The starting design was an antibody Fv set against a largely helical face of a tautomerase family protein from Bacteroidota. All structures and effects on binding below are a prediction model's presumably sensible estimates, and none was measured.

Target: MPLIRISLSDSYQQETIDLVSSAIHQALIDVFRIPKDDYFHIIECLNEKYLKYPETYLGIKHSSKIVYIHIFAAKGRTIKQKKLLYKAITDNINADASIPPNEVIILLNEIEGKENWSFGNGAIQNPKHI

Starting design: VH: EVKLEESGAELVRPGASVTLSCAASGYTFTDYLIHWVKQPPVGGLEWIGTLLAEKDIPAYNQNFKGRATLTADKSSSTAYMELRSLTSEDSAVYYCTRGERSKGEKQTAYRFAYWGQGTSVTVSS VL: DIQMTQSPSSLSASLGGKVTITCQSSQDIGKYLGWYQHKPGKGPRLLIHYADKLAPDIPSRFSGSGSGRDYSFSISNLEPEDTATYYCLQKYEGPLTFGAGTKLELK

In silico complex, binder last:
Amino acid sequence: MPLIRISLSDSYQQETIDLVSSAIHQALIDVFRIPKDDYFHIIECLNEKYLKYPETYLGIKHSSKIVYIHIFAAKGRTIKQKKLLYKAITDNINADASIPPNEVIILLNEIEGKENWSFGNGAIQNPKHI
Amino acid sequence: EVKLEESGAELVRPGASVTLSCAASGYTFTDYLIHWVKQPPVGGLEWIGTLLAEKDIPAYNQNFKGRATLTADKSSSTAYMELRSLTSEDSAVYYCTRGERSKGEKQTAYRFAYWGQGTSVTVSS
Amino acid sequence: DIQMTQSPSSLSASLGGKVTITCQSSQDIGKYLGWYQHKPGKGPRLLIHYADKLAPDIPSRFSGSGSGRDYSFSISNLEPEDTATYYCLQKYEGPLTFGAGTKLELK
Repeated sequence: MPLIRISLSDSYQQETIDLVSSAIHQALIDVFRIPKDDYFHIIECLNEKYLKYPETYLGIKHSSKIVYIHIFAAKGRTIKQKKLLYKAITDNINADASIPPNEVIILLNEIEGKENWSFGNGAIQNPKHI
Repeated sequence: EVKLEESGAELVRPGASVTLSCAASGYTFTDYLIHWVKQPPVGGLEWIGTLLAEKDIPAYNQNFKGRATLTADKSSSTAYMELRSLTSEDSAVYYCTRGERSKGEKQTAYRFAYWGQGTSVTVSS
Repeated sequence: DIQMTQSPSSLSASLGGKVTITCQSSQDIGKYLGWYQHKPGKGPRLLIHYADKLAPDIPSRFSGSGSGRDYSFSISNLEPEDTATYYCLQKYEGPLTFGAGTKLELK
């Protein structure tokens, strides 16, 4: 069910971008226990002039290598599960795509209630695994 | 136990191609990346690239892009590296190693803990 | 690309002694560095990860330290089996890069 938006520089090669997407999905499987086929990613490859960031924020350095990850997920995970997810996403992206961990920024938006999703046909579905 | 078993030594001529194999056991092959590393007879180790076997997504060191091809056979849990247009500078021992995965609790993603024994490639005229 | 400058290239030491090997990176790598032991005919063996954390089943006579661009690796109470080549590896940013290696011989 989660929908993920990934925004990063168009200077990354397609293969690197594909590894980032896969790394995020695997972290969601491992930590949030989503079904492997619940793979909903929007990838935005932007010219670097459209990616704005502070060069240092809370002691963390950023550059044009920044990767913005916006996750829309069902409410119900604990703070501990969220911390594990952020760590797993960041670690997997570094391990798989060789992107520095400080470049990965994650926002999690929780959505309460199945009435706030529609997977098609203009209807609210009631999937068993959400 | 996690094991990576590499193919046997290769003697090849300049200009030829070679395909090396890395057979994995003791874990779910498609859950992890396989990396390849070159050890020339003189000098240090050089990273060649990686492959996500589940989706056939490779990434290469620029020094090997266009000459190396990383693939896998999921049914046999085996990773392959093809090197083309071989020169004497490609004479080396080649290793496979498994990338690690994080579940957020351990700092393991930055290490290579499991290695193959190496495959010797000799390029001679 | 991140260059790793490892020194010394070789060294000799006595049984029971201590040695120190260094790696300097061309930029800050945030402790994303490992130390490996390599012997002929075998794959590399992970000793230290994240600059200063001992890998599983590795004796505590192996140690690592450092941050930023400057990293050190030490072996104390040297044993005959410590004869090997040692490498640092950075995993901060691709392409992954190794130091040139340090050949250790026990006399």

Binder residues carry H: (heavy) or L: (light), target residues have no prefix, and numbering is sequential along each chain. CDR-H2 lay against E15, D18 and L19, while H:L33 and H:R101 met at D96. CDR-H3 also reached Q26, D30, D91 and N92. The light chain followed the stretch from N94 to N102 and formed a salt bridge with K65.

## Step 1: H:A59P + L:Y92N

H:A59 grazed L19, while L:Y92 rested on P100 and P101 and hydrogen-bonded to N102. The pair was predicted to weaken binding greatly. L:N92 kept P100 and a backbone hydrogen bond to N94 but lost P101 and N102, and H:P59 made no lasting contact. Losing the ring probably hurt, though the new proline may share the blame.

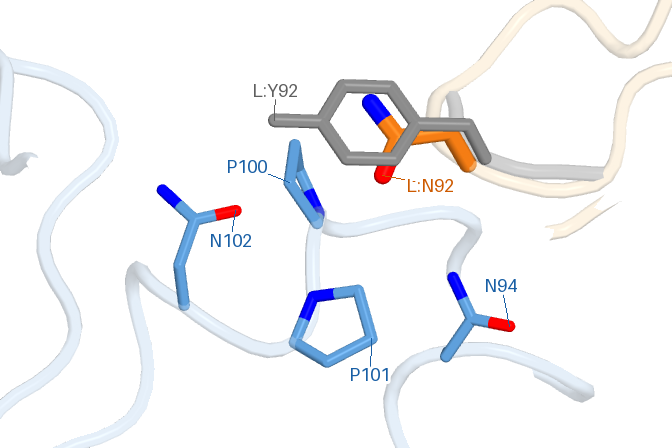
L:Y92N beside N94 and P100 to N102, with the old side chain gray, the new one orange and target residues blue. Only one of the repeated predictions is pictured each time, with dashes for its possible hydrogen bonds; some don't hold up in repeat predictions, and the text doesn't count them.

## Step 2: L:L96F

L:L96, in CDR-L3, only brushed S98. Enlarging it was computed to be unfavorable. The phenylalanine settled against S98, and H:Y110 gained a hydrogen bond to D91, so the contacts do not explain the decline.

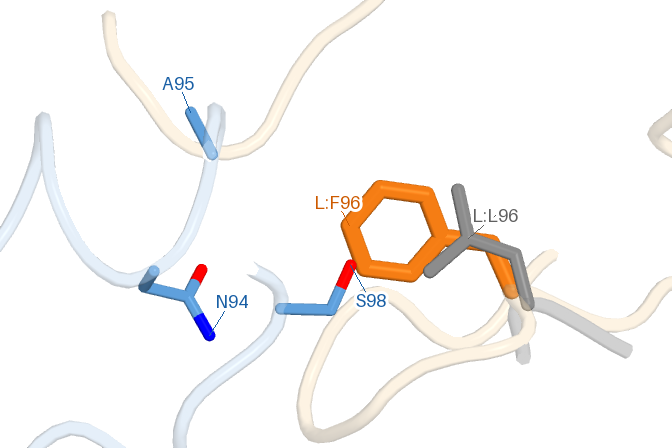
L:L96F near N94, A95 and S98.

## Step 3: H:R101N + H:K106Y

In CDR-H3, H:R101 touched Q26 and formed a salt bridge with D96, while H:K106 skimmed D91. Replacing both was predicted to be highly damaging. The variant could not be placed reliably on the target. Removing two positive charges near aspartates is a plausible cause.

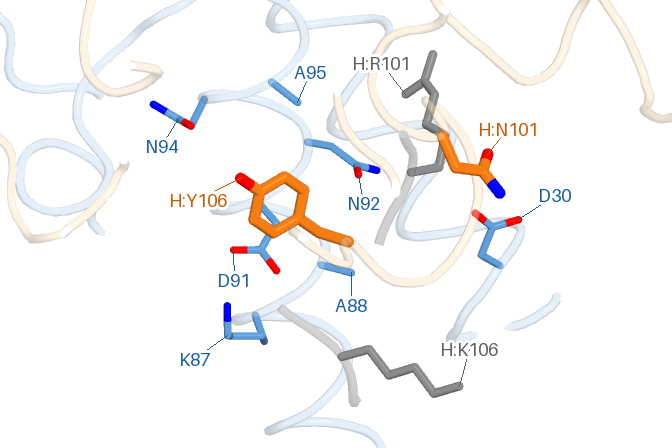
H:R101N + H:K106Y laid onto the earlier pose, near D30, K87, D91 and N92.

## Step 4: H:R101L

This swap removed only the arginine facing Q26 and D96. The variant was inferior by the score. Leucine found no stable partner, and despite new contacts elsewhere, the missing charge near D96 probably mattered.

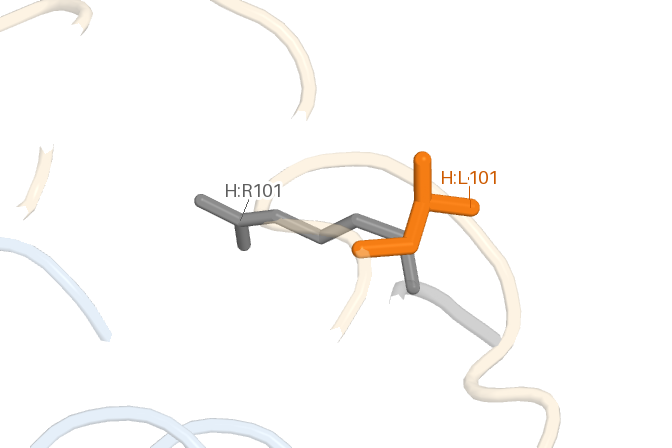
H:R101L, with the old binder laid onto the new pose and no target residue close enough to draw.

## Step 5: H:T108V + L:Y92W

H:T108 in CDR-H3 had no regular contact, whereas L:Y92 covered P100 and P101. Together the swaps were predicted to strengthen binding, and the variant became the current lead. Tryptophan kept both prolines and the backbone bond to N94, and lay against N102 instead of hydrogen-bonding to it. H:V108 stayed clear of the target. A broader ring may suit the prolines, but neither swap was isolated.

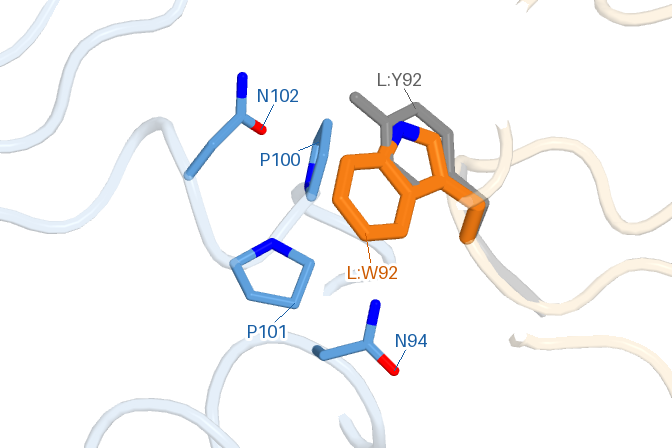
L:Y92W with N94, P100, P101 and N102.

## Step 6: H:L33Y

H:L33 in CDR-H1 sat against D96. Tyrosine there was predicted to be strongly deleterious. No dependable binding arrangement emerged, perhaps because the larger side chain did not fit beside D96.

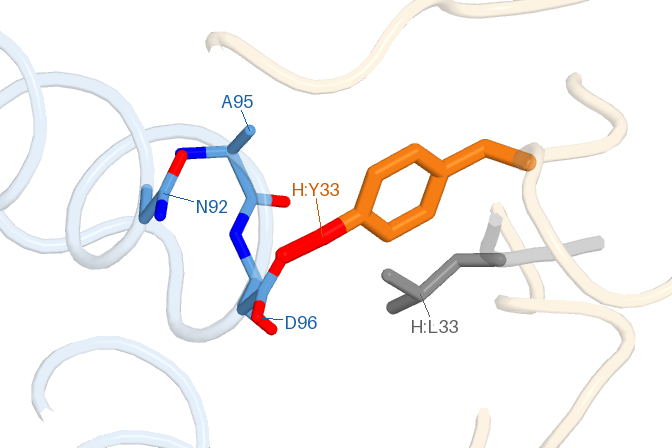
H:L33Y near N92, A95 and D96.

## Step 7: H:P58A + H:A109T

H:P58 in CDR-H2 just reached E15, and H:A109 in CDR-H3 had no consistent partner. This combination was computed to be favorable and was carried forward. Neither position changed its contacts, but the framework residue H:K65 gained a salt bridge with E15. The benefit may have been indirect, through a shift in loop shape.

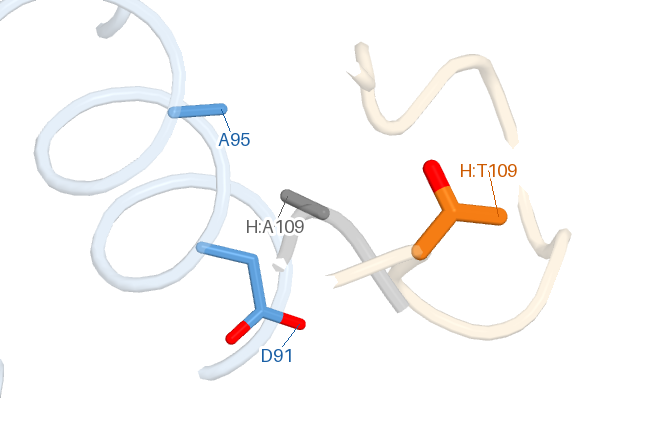
H:A109T near D91 and A95.

## Step 8: H:I57F + H:Y110F

H:I57 in CDR-H2 spanned E15, D18 and L19, while H:Y110 in CDR-H3 lacked a firm contact. By the score, the variant was far inferior to the current lead. H:F57 retained only D18, and H:F110 remained unengaged. A flat ring may fit this helix less well than branched isoleucine, although the second swap could have contributed.

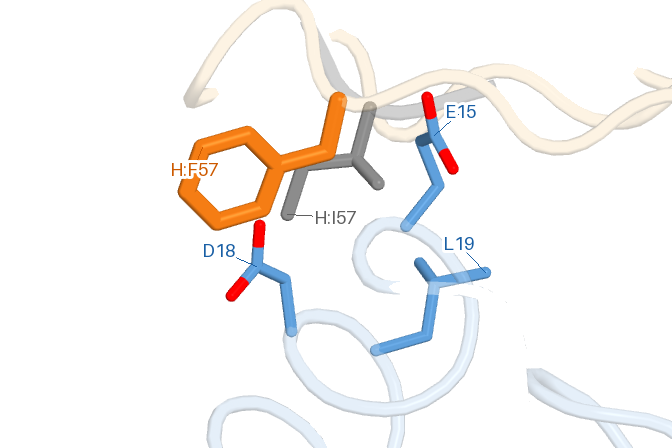
H:I57F with E15, D18 and L19.

## Step 9: H:R101K

In the current lead, H:R101 lay against D96 and paired with its charge. Lysine was predicted to be neutral and was not adopted. It made no persistent contact, while H:K106 gained a hydrogen bond to N92 and H:K65 lost one to Q13. Compared with leucine, this suggests that positive charge mattered more than a fixed salt bridge.

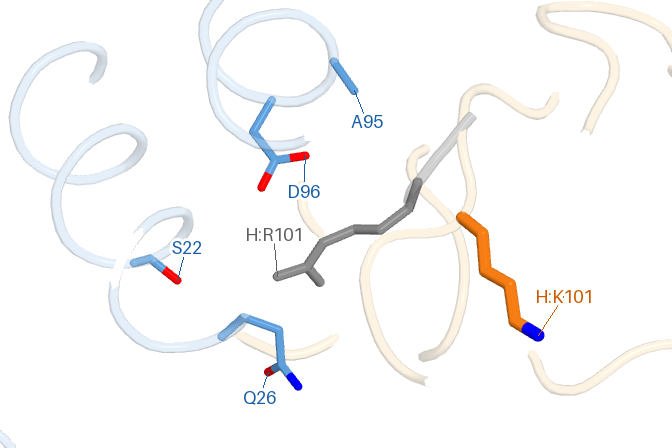
H:R101K near S22, Q26, A95 and D96.

## Step 10: H:L33V + L:E93P

H:L33 touched D96, and L:E93 in CDR-L3 rested on P100 and formed the salt bridge with K65. The swaps were predicted to weaken binding sharply, and the complex could not be modelled with confidence. Proline removed a charge and may have distorted the loop, while valine may have been too short to reach D96.

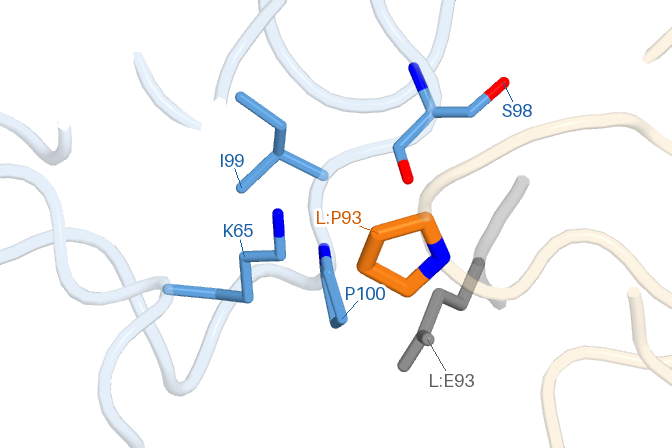
L:E93P with K65, S98, I99 and P100.

## Step 11: H:T50I + H:I57A

Within CDR-H2, H:T50 lightly touched D96 and H:I57 covered E15, D18 and L19. The result was computed to be unfavorable. H:I50 pressed against D96, but H:R101 stopped doing so, and H:A57 merely grazed L19. The lost helix coverage probably outweighed any gain.

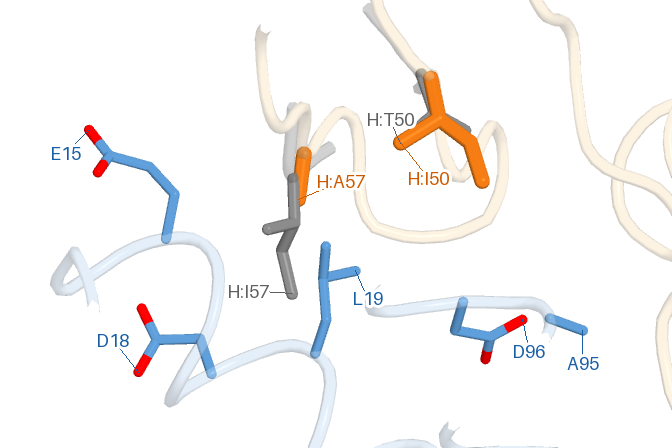
H:T50I + H:I57A with E15, D18, L19, A95 and D96.

## Step 12: H:S102F

By now H:S102 in CDR-H3 made only glancing contact with D30, D91 and N92. Phenylalanine was predicted to be advantageous and joined the current lead. It nestled against L84, K87, A88 and D91, with a backbone hydrogen bond to N92. Elsewhere, H:A59 reached E15, H:V108 reached A95, and H:R111 hydrogen-bonded to N94. The ring probably buried nonpolar helix surface that serine was too small to cover.

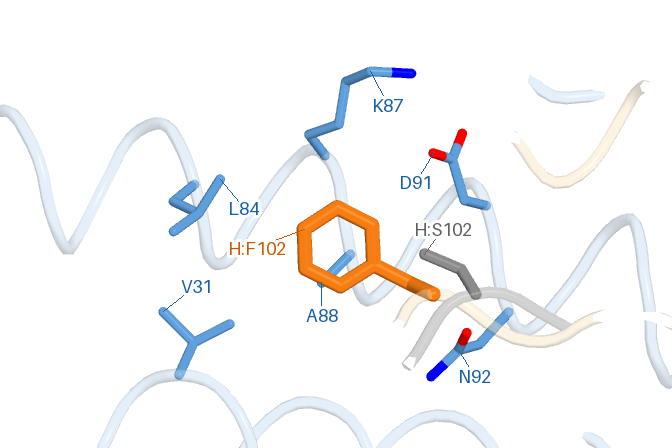
H:S102F among V31, L84, K87, A88, D91 and N92.

## Step 13: H:L33F + L:W92Y

H:L33 abutted D96, and L:W92 lay across P100, P101 and N102. Changing both was predicted to be very damaging. Tyrosine restored its hydrogen bond to N102 and H:F33 added L19, but H:I57 and H:A59 lost E15, and H:V108 lost D91. A ring at H:33 may again have crowded the interface, though giving up tryptophan could also have cost something.

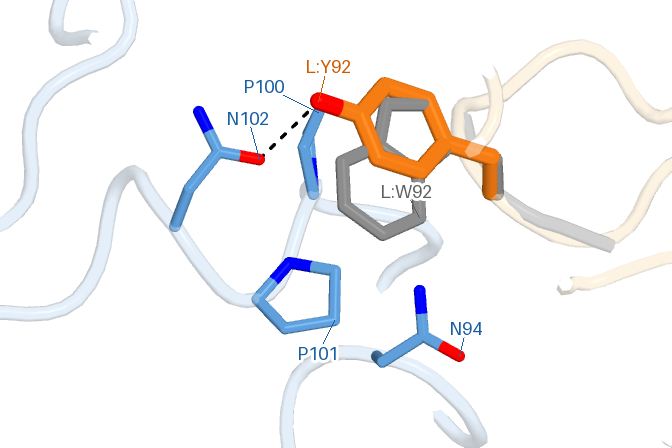
L:W92Y with N94, P100, P101 and N102.

## Step 14: H:A58Y

H:A58 had only marginal contact with E15. Tyrosine proved inferior by the score. It engaged E15 no better, while H:Y60 lost a backbone hydrogen bond to Q13 and H:K65 no longer rested against that residue. The added bulk may have displaced the neighboring framework.

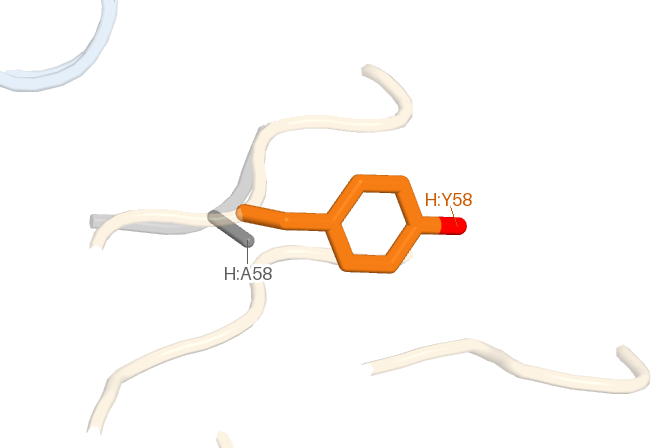
H:A58Y, with no target residue close enough to draw.

## Step 15: H:R101N

H:R101 touched Q26 and held its salt bridge with D96. Asparagine, now tried alone, was computed to be highly unfavorable. It formed no stable contact, H:F102 exchanged A88 and D91 for Q26, and H:I57 lost E15. A long, positive side chain probably helped to position CDR-H3.

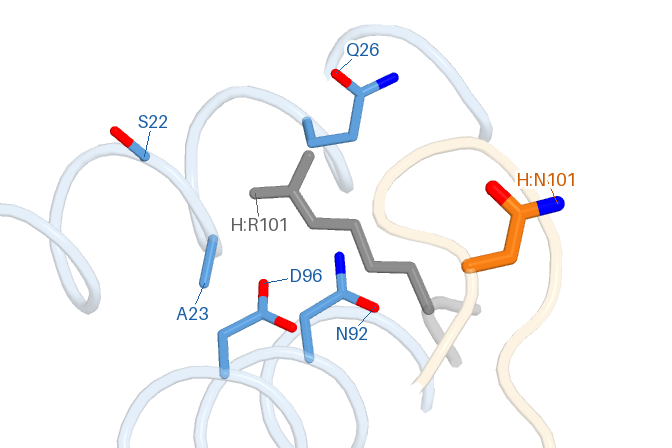
H:R101N near S22, Q26, N92 and D96.

## Step 16: H:R101L + H:V108T

H:R101 engaged Q26 and D96, and H:V108 now lay on D91 and A95. The pair was predicted to be severely deleterious. Neither replacement held onto the target, and H:F102 again left A88 and D91. The drop was larger than in step 4, hinting that valine contributed, although the surrounding design had also changed.

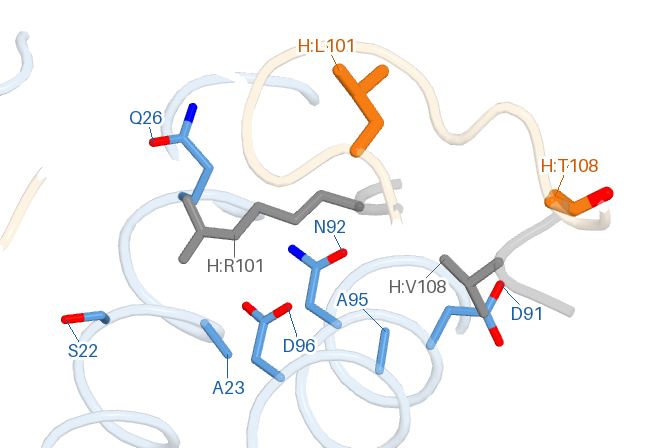
H:R101L + H:V108T near Q26, D91, A95 and D96.

## Step 17: H:R111F + L:Y32K

H:R111 in CDR-H3 hydrogen-bonded to N94 and touched A95, while L:Y32 in CDR-L1 leaned on N94 and P101. These swaps were predicted to weaken binding substantially. L:K32 kept both contacts and added a hydrogen bond to N94, but H:F111 disengaged and H:R101 lost its salt bridge with D96. A rearranged CDR-H3 may explain this, though neither swap can be singled out.

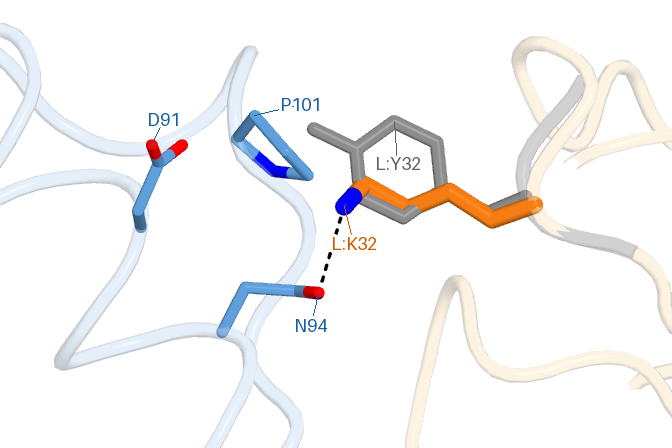
L:Y32K with D91, N94 and P101.

## The resulting design

The best design came from step 12 and was far superior to the start by the score, with a confidently predicted interface. It carried H:P58A + H:S102F + H:T108V + H:A109T + L:Y92W.

Final design: VH: EVKLEESGAELVRPGASVTLSCAASGYTFTDYLIHWVKQPPVGGLEWIGTLLAEKDIAAYNQNFKGRATLTADKSSSTAYMELRSLTSEDSAVYYCTRGERFKGEKQVTYRFAYWGQGTSVTVSS VL: DIQMTQSPSSLSASLGGKVTITCQSSQDIGKYLGWYQHKPGKGPRLLIHYADKLAPDIPSRFSGSGSGRDYSFSISNLEPEDTATYYCLQKWEGPLTFGAGTKLELK

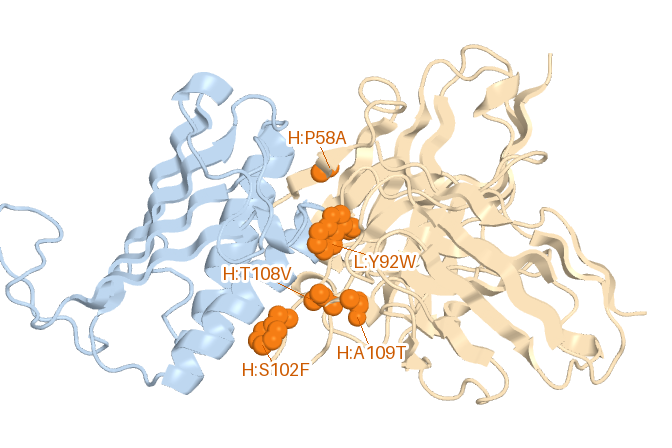
The final complex, with the target pale blue, the binder pale orange and the changed side chains as orange spheres.

The predictions favored phenylalanine at H:102 against the helix from L84 to D91, and a long, positive side chain at H:101 near D96. Single swaps supported both. Paired swaps pointed less firmly to tryptophan at L:92 over P100 and P101, isoleucine at H:57 across E15, D18 and L19, and valine at H:108 beside D91 and A95. They also argued for keeping L:E93 opposite K65, and H:R111 and L:Y32 around N94.

The predictions disfavored uncharged replacements for H:R101 and aromatic rings at H:33, H:58 or L:96, where leucine, alanine and leucine, respectively, fared better. With less certainty, they also disfavored shrinking or enlarging H:I57, removing the ring at L:92, and placing proline at H:59 or L:93.